# Notebook: a nanobody against a Bacillaceae antibiotic biosynthesis monooxygenase

The target is an antibiotic biosynthesis monooxygenase from Bacillaceae, possibly one domain of the full protein. The binder is a nanobody, a single antibody domain that usually grips its target through three loops, CDR1 to CDR3. Both chains are numbered sequentially as shown.

Target: MNVYMTTGTFDFLKKIENKYPGEMVMMVNQNGALLLHETAGKTVFSAPRRYEAIEAIGEIPNEGFAIMNNIPVTEEGRPLFEHQMKGKGVVLKNVSGLIALRVLRPLTSNTYIIMSVWENETDYEKWQSSPANFLADHQNTISSGQQKIFESAPYTSEYMITE

Starting design: QVQLVESGGGSVQAGGSLRLSCAASGSISKILVMGWFRQAPGKEREGVAALNFKTGKAYYANSVKGRFTVSLDNAKNTVYLQMNSLKPEDTALYYCAAKAVDGGDFGLSIFIIYWGQGTQVTVSA

A model of the two together, with the target as the first chain:
Amino acid sequence: MNVYMTTGTFDFLKKIENKYPGEMVMMVNQNGALLLHETAGKTVFSAPRRYEAIEAIGEIPNEGFAIMNNIPVTEEGRPLFEHQMKGKGVVLKNVSGLIALRVLRPLTSNTYIIMSVWENETDYEKWQSSPANFLADHQNTISSGQQKIFESAPYTSEYMITE
Amino acid sequence: QVQLVESGGGSVQAGGSLRLSCAASGSISKILVMGWFRQAPGKEREGVAALNFKTGKAYYANSVKGRFTVSLDNAKNTVYLQMNSLKPEDTALYYCAAKAVDGGDFGLSIFIIYWGQGTQVTVSA
């Protein structure tokens, strides 16, 4: 499944969204807006960010709280990173408040995205800081000191999904 | 980055006690959860105990509940594992681990765990 993204102002992206009713997901934060398009077909965006979903759990809702973890990975680190991400959706599918998960392989850059969609920010924060989940979810992680897989520092973007 | 240094391992007879320490340094403000894992020879690594680094709220594996206590000293950025009523089955290499926000304001804490080098605990019958 292909995933395409474009960023811009809310008003500009809303015009694009209206041309493709029911196909796009609008996300907003303090920096602007993002349109996400999951499709088997080609993009309709003029300058898209391009991804392949290598893991996908759940359907992205019309409203919710979205987290995008941006992970720049070295070329030599990609096989280990993707191996560690295998089965992440199975481990996470029973997490309270988690609606959807995507592991996105970049097609034109070095930056993977792990996107999670939550019913609300509070459920994400509870999961993130839960000792019980920490003890249970350790097996599919990458140690920061075992392999130097990161091209640069990972970072997180937060969004509200809006109708 | 976060660095973790374990100490306090050693040998003890069954029924005895040990206290493990894990000192955290570096990007300490980024730590969300710290805890302890263990691995016996020929077995998979398993979770032992962990706590929320902000609140100190703890969680324990069933096999150690009531015998082990995890605690936090905020002034020293150190997590302790008090191990009482030790059994030969508790023999393992004990690892300190931390889940942290790294590389930015909200990092990859769900995918990156920092590990210490481990400290050996040996419990003889």

Structures and outcomes here are all computed: they are plausible predictions from a structural model, and no experiment has checked them.

In the starting pose, the nanobody sits against a target helix that includes Gln128, Pro131, Phe134, Leu135 and His138. From CDR1, Val33 rests on Ser129, Pro131 and Phe134. From CDR2, Ala50 and Tyr59 cover Pro131 and Leu135, while the Asn52 side chain hydrogen-bonds to the backbone of Ser129. CDR3 adds Ala97 against Phe134, and Lys99, whose side chain hydrogen-bonds to the backbone of Gln128. Further along CDR3, Phe111 reaches target strand residues Asn69 and Ile114.

## A97I/G103V

This mutant enlarges two small CDR3 residues and is predicted to be harmful, so the starting design remains the best design so far. Ala97 lies against the target's Phe134, and Gly103 only grazes Pro154. The model gives no reliable placement for either new side chain. Extra bulk may be hard to fit at these close positions, but the two swaps are not separated.

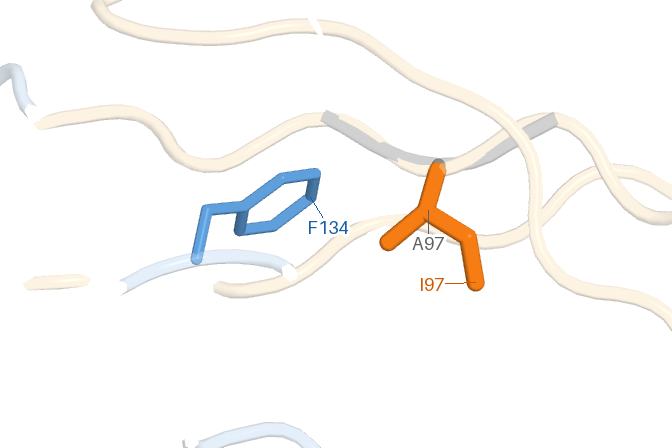
Close-up of A97I laid onto the earlier design's pose, with the old side chain in gray, the new one in orange and the target's Phe134 in blue. Each close-up shows one of several predicted models, with close polar atoms joined by dashes; the text goes by what most predictions agree on, which may be fewer bonds.

## K99D/F106P/I113F

All three swaps fall in CDR3, and together they are predicted to destabilize the complex strongly. The best design so far is unchanged. Lys99 hydrogen-bonds to the backbone of Gln128 and lies along Phe134; Ile113 nestles among Phe134, His138 and Thr141; Phe106 has only a glancing contact with Tyr155. The mutant's pose is too uncertain to show what replaces them. One plausible factor is that K99D reverses a charge and shortens the side chain.

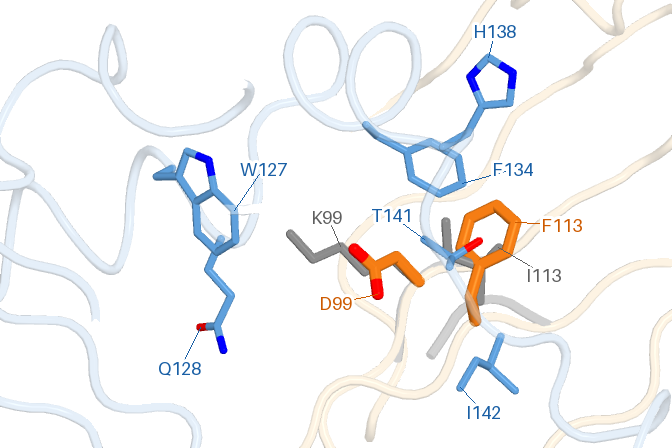
Close-up of K99D and I113F laid onto the earlier design's pose, with the target's Trp127, Gln128, Phe134, His138, Thr141 and Ile142.

## A50V/N52M/K99Y

Two CDR2 swaps join one in CDR3, and the mutant is far less likely to bind, by the model. It is not carried forward. Ala50 fits against Pro131, Phe134 and Leu135, and both Asn52 and Lys99 hydrogen-bond to the target's backbone, at Ser129 and Gln128. No dependable new contacts can be read. Methionine cannot make asparagine's side-chain hydrogen bond, which may contribute to the large loss.

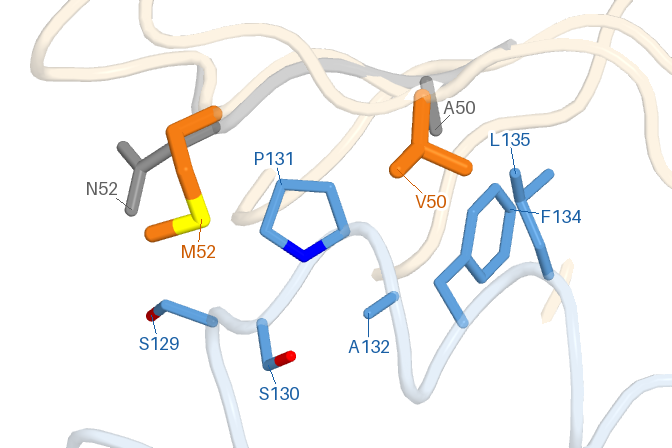
Close-up of A50V and N52M laid onto the earlier design's pose, with the target's Ser129, Ser130, Pro131, Ala132, Phe134 and Leu135.

## L32K/N52S

Here a CDR1 leucine becomes lysine and the CDR2 asparagine becomes serine. The pair is predicted to be deleterious, and the best design so far stands. Leu32 lies on Gln128, while Asn52 bonds to the backbone of Ser129 and touches Pro131. Neither replacement has a trustworthy position. Serine is polar but shorter than asparagine, so it may not reach as well; the contribution of Lys32 remains unknown.

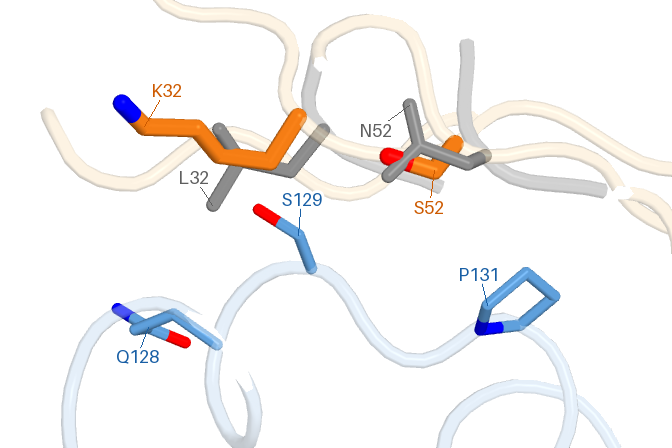
Close-up of L32K and N52S, with the target's Gln128, Ser129 and Pro131.

## L32Y/G35D/A50T

This mutant places larger side chains at two CDR1 positions and one CDR2 position. It is predicted to be strongly harmful, leaving the best design so far in place. Leu32 touches Gln128, Gly35 just brushes Phe134, and Ala50 sits against Pro131, Phe134 and Leu135. The new arrangement cannot be read with confidence. A charged aspartate near greasy Phe134 is a likely liability, though the blame cannot be assigned to it alone.

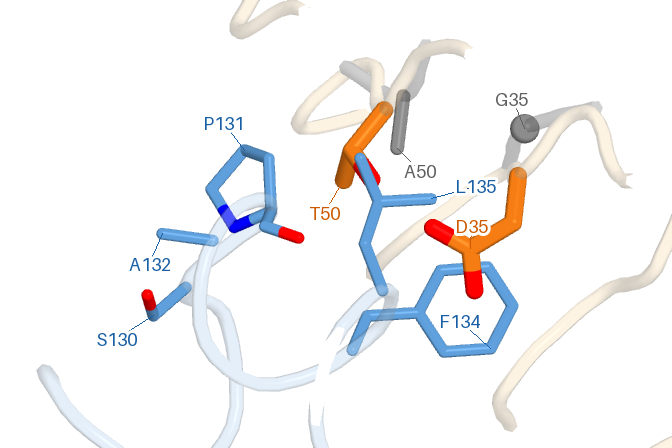
Close-up of G35D and A50T laid onto the earlier design's pose, with the target's Ser130, Pro131, Ala132, Phe134 and Leu135.

## V33A/I113A

Two greasy side chains, one in CDR1 and one in CDR3, are trimmed to alanine. The model expects a large loss of stability, and the mutant is set aside. Val33 covers Ser129, Pro131 and Phe134; Ile113 covers Phe134, His138 and Thr141. The replacements' contacts are unresolved. Alanine offers less surface for packing, which probably weakens the grip around Phe134.

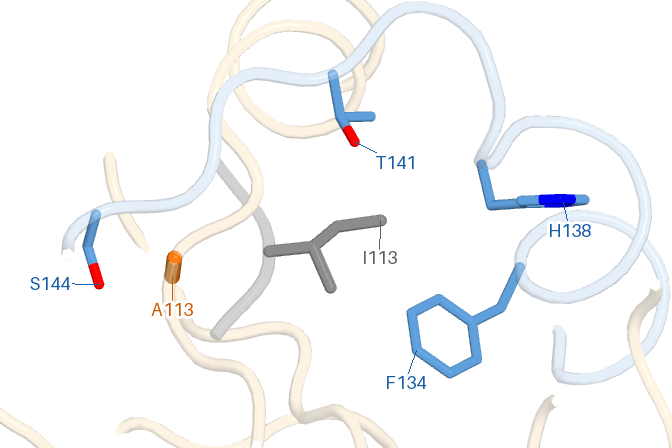
Close-up of I113A laid onto the earlier design's pose, with the target's Phe134, His138, Thr141 and Ser144.

## F111Y/I113E

Both swaps make CDR3 more polar, and the mutant is less likely to bind, by the model. The best design so far does not change. Phe111 packs among Asn69, Met85, Lys88 and Ile114, and its backbone pairs with that of Ile142. Ile113 faces Phe134, His138 and Thr141. The model cannot place either new residue securely. Putting glutamate's charge where isoleucine meets Phe134 is a reasonable suspect, but F111Y is not tested separately here.

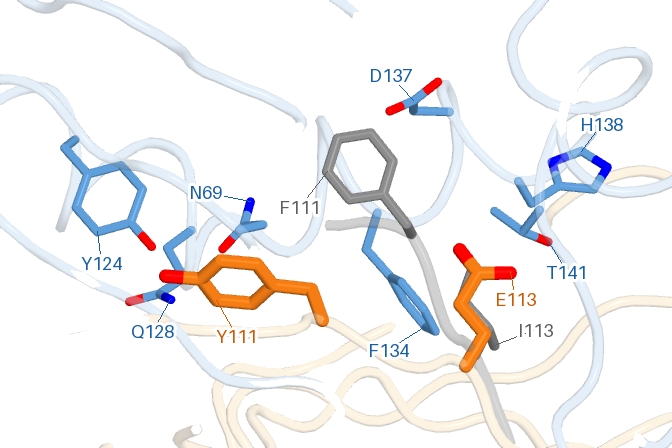
Close-up of F111Y and I113E laid onto the earlier design's pose, with the target's Asn69, Tyr124, Gln128, Phe134, Asp137, His138 and Thr141.

## L32W/D102N

A CDR1 leucine becomes tryptophan, and a CDR3 aspartate becomes uncharged asparagine. The result is predicted to be neutral, so the best design so far is kept. Leu32 touches only Gln128, whereas Trp32 spreads over Glu125, Gln128 and Ser129. Residue 102 has no steady target contact before or after. Meanwhile, Asn52 loses its hydrogen bond to the backbone of Ser129. The wider aromatic contact may be offset by that loss.

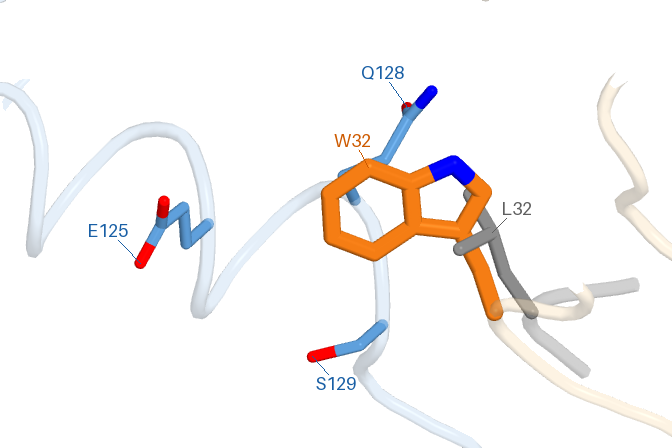
Close-up of L32W, with the target's Glu125, Gln128 and Ser129.

## A50G/A97F

One alanine shrinks in CDR2 while another becomes a large aromatic in CDR3. This mutant is predicted to be highly deleterious and is not adopted. Ala50 contacts Pro131, Phe134 and Leu135, and Ala97 also meets Phe134. What the new residues touch is unclear. Phenylalanine may be too large for the space that Ala97 occupies, while glycine gives up a little packing; the two effects cannot be told apart.

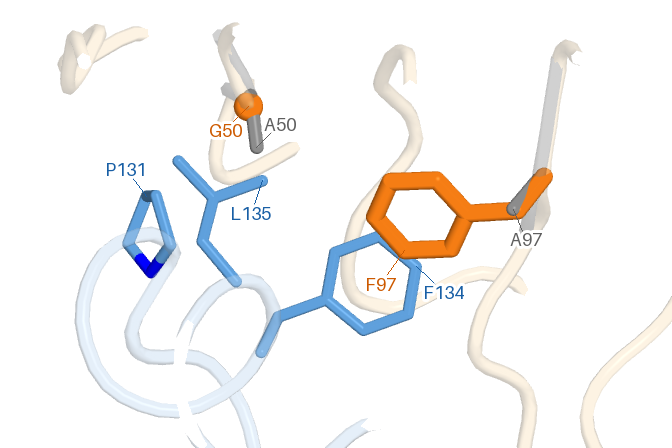
Close-up of A50G and A97F laid onto the earlier design's pose, with the target's Pro131, Phe134 and Leu135.

## K99R/I112Y

Both swaps are in CDR3: one keeps a positive charge, the other exchanges an aliphatic side chain for a larger aromatic. Together they are predicted to destabilize the complex strongly, and the best design so far holds. Lys99 bonds to the backbone of Gln128 and lies on Phe134; Ile112 rests on Ser144. The mutant yields no dependable contacts. Arginine retains lysine's charge, so charge alone does not explain the result, and the cause stays open.

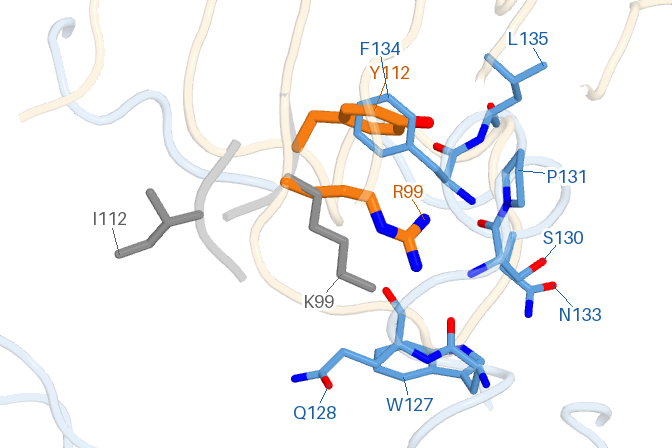
Close-up of K99R and I112Y laid onto the earlier design's pose, with the target's Trp127, Gln128, Ser130, Pro131, Asn133, Phe134 and Leu135.

## I110G/I112G

Two CDR3 isoleucines are cut back to glycine. The mutant is predicted to be beneficial and becomes the best design so far. Ile110 had rested on Trp127 and Ile112 on Ser144; neither glycine keeps a steady contact. The pose shifts. Phe106 now packs on Ile114, Phe111 on Pro154 and framework Phe37 on Gln139, while Phe111 loses its backbone pairing with Ile142. Removing bulk may let the loop settle differently, although the pair does not show which glycine matters.

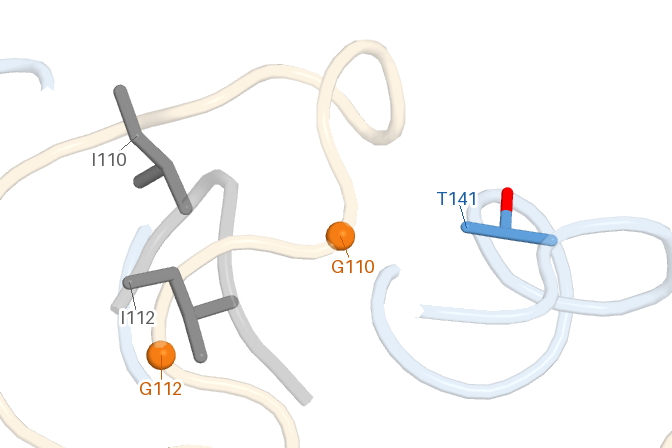
Close-up of I110G and I112G, with the old binder laid onto the new pose and the target's Thr141.

## V33E/K99Y/D105Y

Built on the glycine pair, this mutant changes CDR1 once and CDR3 twice. It is far less likely to bind, by the model, so the glycine pair remains the best design so far. Val33 packs on Ser129, Pro131 and Phe134; Lys99 bonds to the Gln128 backbone; Asp105 only skims Asn69 and Trp127. The new contacts are undetermined. A charged Glu33 probably suits the greasy Pro131 and Phe134 surface poorly.

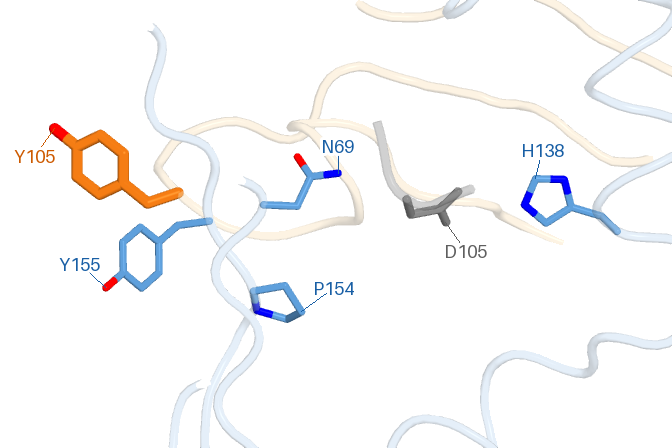
Close-up of D105Y laid onto the earlier design's pose, with the target's Asn69, His138, Pro154 and Tyr155.

## F106N/F111Y

Two CDR3 phenylalanines become more polar residues, and the model predicts a severe loss. The best design so far is retained. Phe106 had packed among Leu92, Ile114, Ser116 and Trp127, but Asn106 holds no steady contact. Residue 111 moves from Pro154 to Tyr124 and Gln128 as the pose shifts, and framework Trp115 gains contact with His138. Asparagine is a poor substitute for a large aromatic in a mostly greasy pocket, which likely contributes.

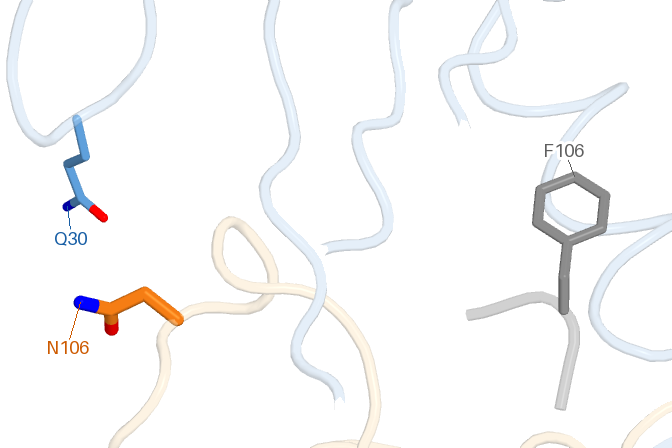
Close-up of F106N, with the old binder laid onto the new pose and the target's Gln30.

## G35A/Y59L/A97P

This mutant makes one swap in each CDR and is predicted to be strongly harmful; it is not carried forward. Tyr59 had covered Pro131, Ala132 and Leu135, and Ala97 had met Phe134. In a different pose, Leu59 lands on Glu76, Lys148 and Ile149, Ala35 meets Pro79, and Pro97 has no steady contact. The original helix contacts at these positions are gone, but the three swaps together do not reveal which one displaces the binder.

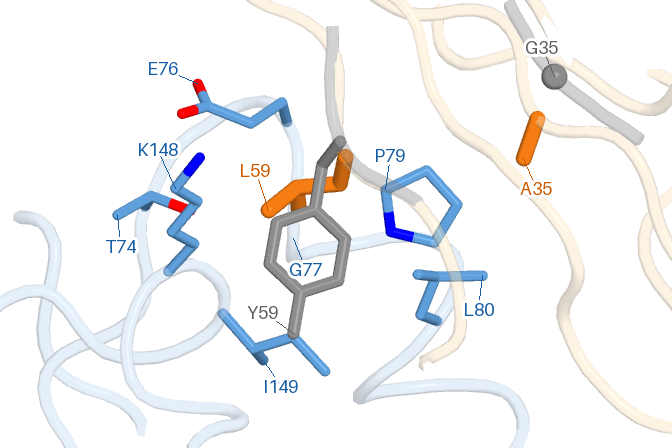
Close-up of G35A and Y59L, with the old binder laid onto the new pose and the target's Thr74, Glu76, Gly77, Pro79, Leu80, Lys148 and Ile149.

## L32N/K57E/D102G

One swap falls in each CDR, again on the glycine pair. The mutant is predicted to be helpful and becomes the best design so far. Leu32 had packed on Gln128 and Ser129; Asn32 instead hydrogen-bonds to both the backbone and side chain of Gln128. Asp102 had only brushed Thr156, while Gly102 makes a backbone hydrogen bond to Gln128. Residue 57 only skims Pro131 either way. Polar Asn32 plausibly suits polar Gln128, though the swaps are not isolated.

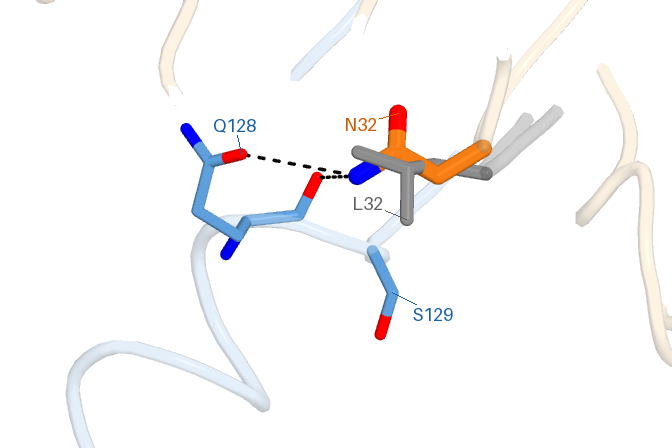
Close-up of L32N, with the target's Gln128 and Ser129.

## The final design

The best design overall carries L32N, K57E, D102G, I110G and I112G. It is predicted to form a far more stable complex than the starting design, with moderate confidence in its interface.

Final design: QVQLVESGGGSVQAGGSLRLSCAASGSISKINVMGWFRQAPGKEREGVAALNFKTGEAYYANSVKGRFTVSLDNAKNTVYLQMNSLKPEDTALYYCAAKAVGGGDFGLSGFGIYWGQGTQVTVSA

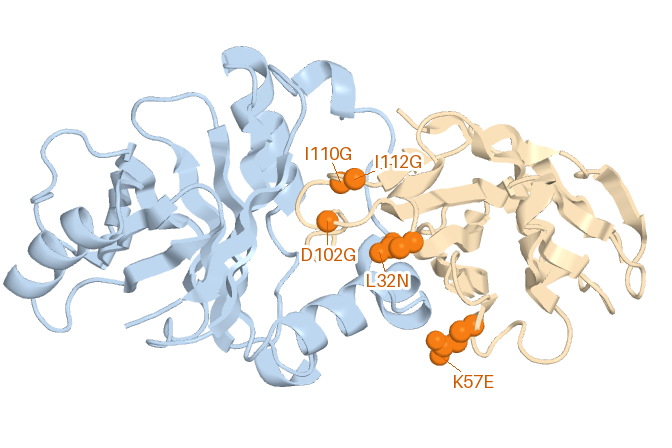
The whole final complex, with the target in pale blue, the binder in pale orange and the side chains that differ from the start as orange spheres.

## What this target wants from a binder

The predictions favor a binder that combines greasy packing with hydrogen bonds along the target's helix. Around Pro131, Phe134 and Leu135, they favor keeping Val33, Ala50, Tyr59 and Ala97. Every mutant that changes one of these fares worse, whether the replacement is larger, smaller or charged, but always alongside other swaps.

Gln128 and Ser129 call for polar partners. Asn32, Lys99 and the backbones of Gly102 and Gly103 all bond to Gln128 in the final model, and Asn52 bonds to the backbone of Ser129. Lys99 looks worth keeping, since aspartate, tyrosine and even arginine appear only in losing mutants. The case for Asn52 is softer: its bond disappears in the neutral L32W/D102N mutant.

Farther along CDR3, the target offers a greasy pocket that includes Val90, Val95, Leu98, Leu101, Trp118 and Trp127. A large aromatic, Phe106, fills it in the final model. Phe111 and Ile113 also look better left alone, with the same caution about combined swaps. Glycines at 110 and 112 are favored as a pair.

What the predictions advise against is negative charge facing Phe134, added bulk at Ala97, and polar replacement of Phe106. These are leads for testing, not settled rules.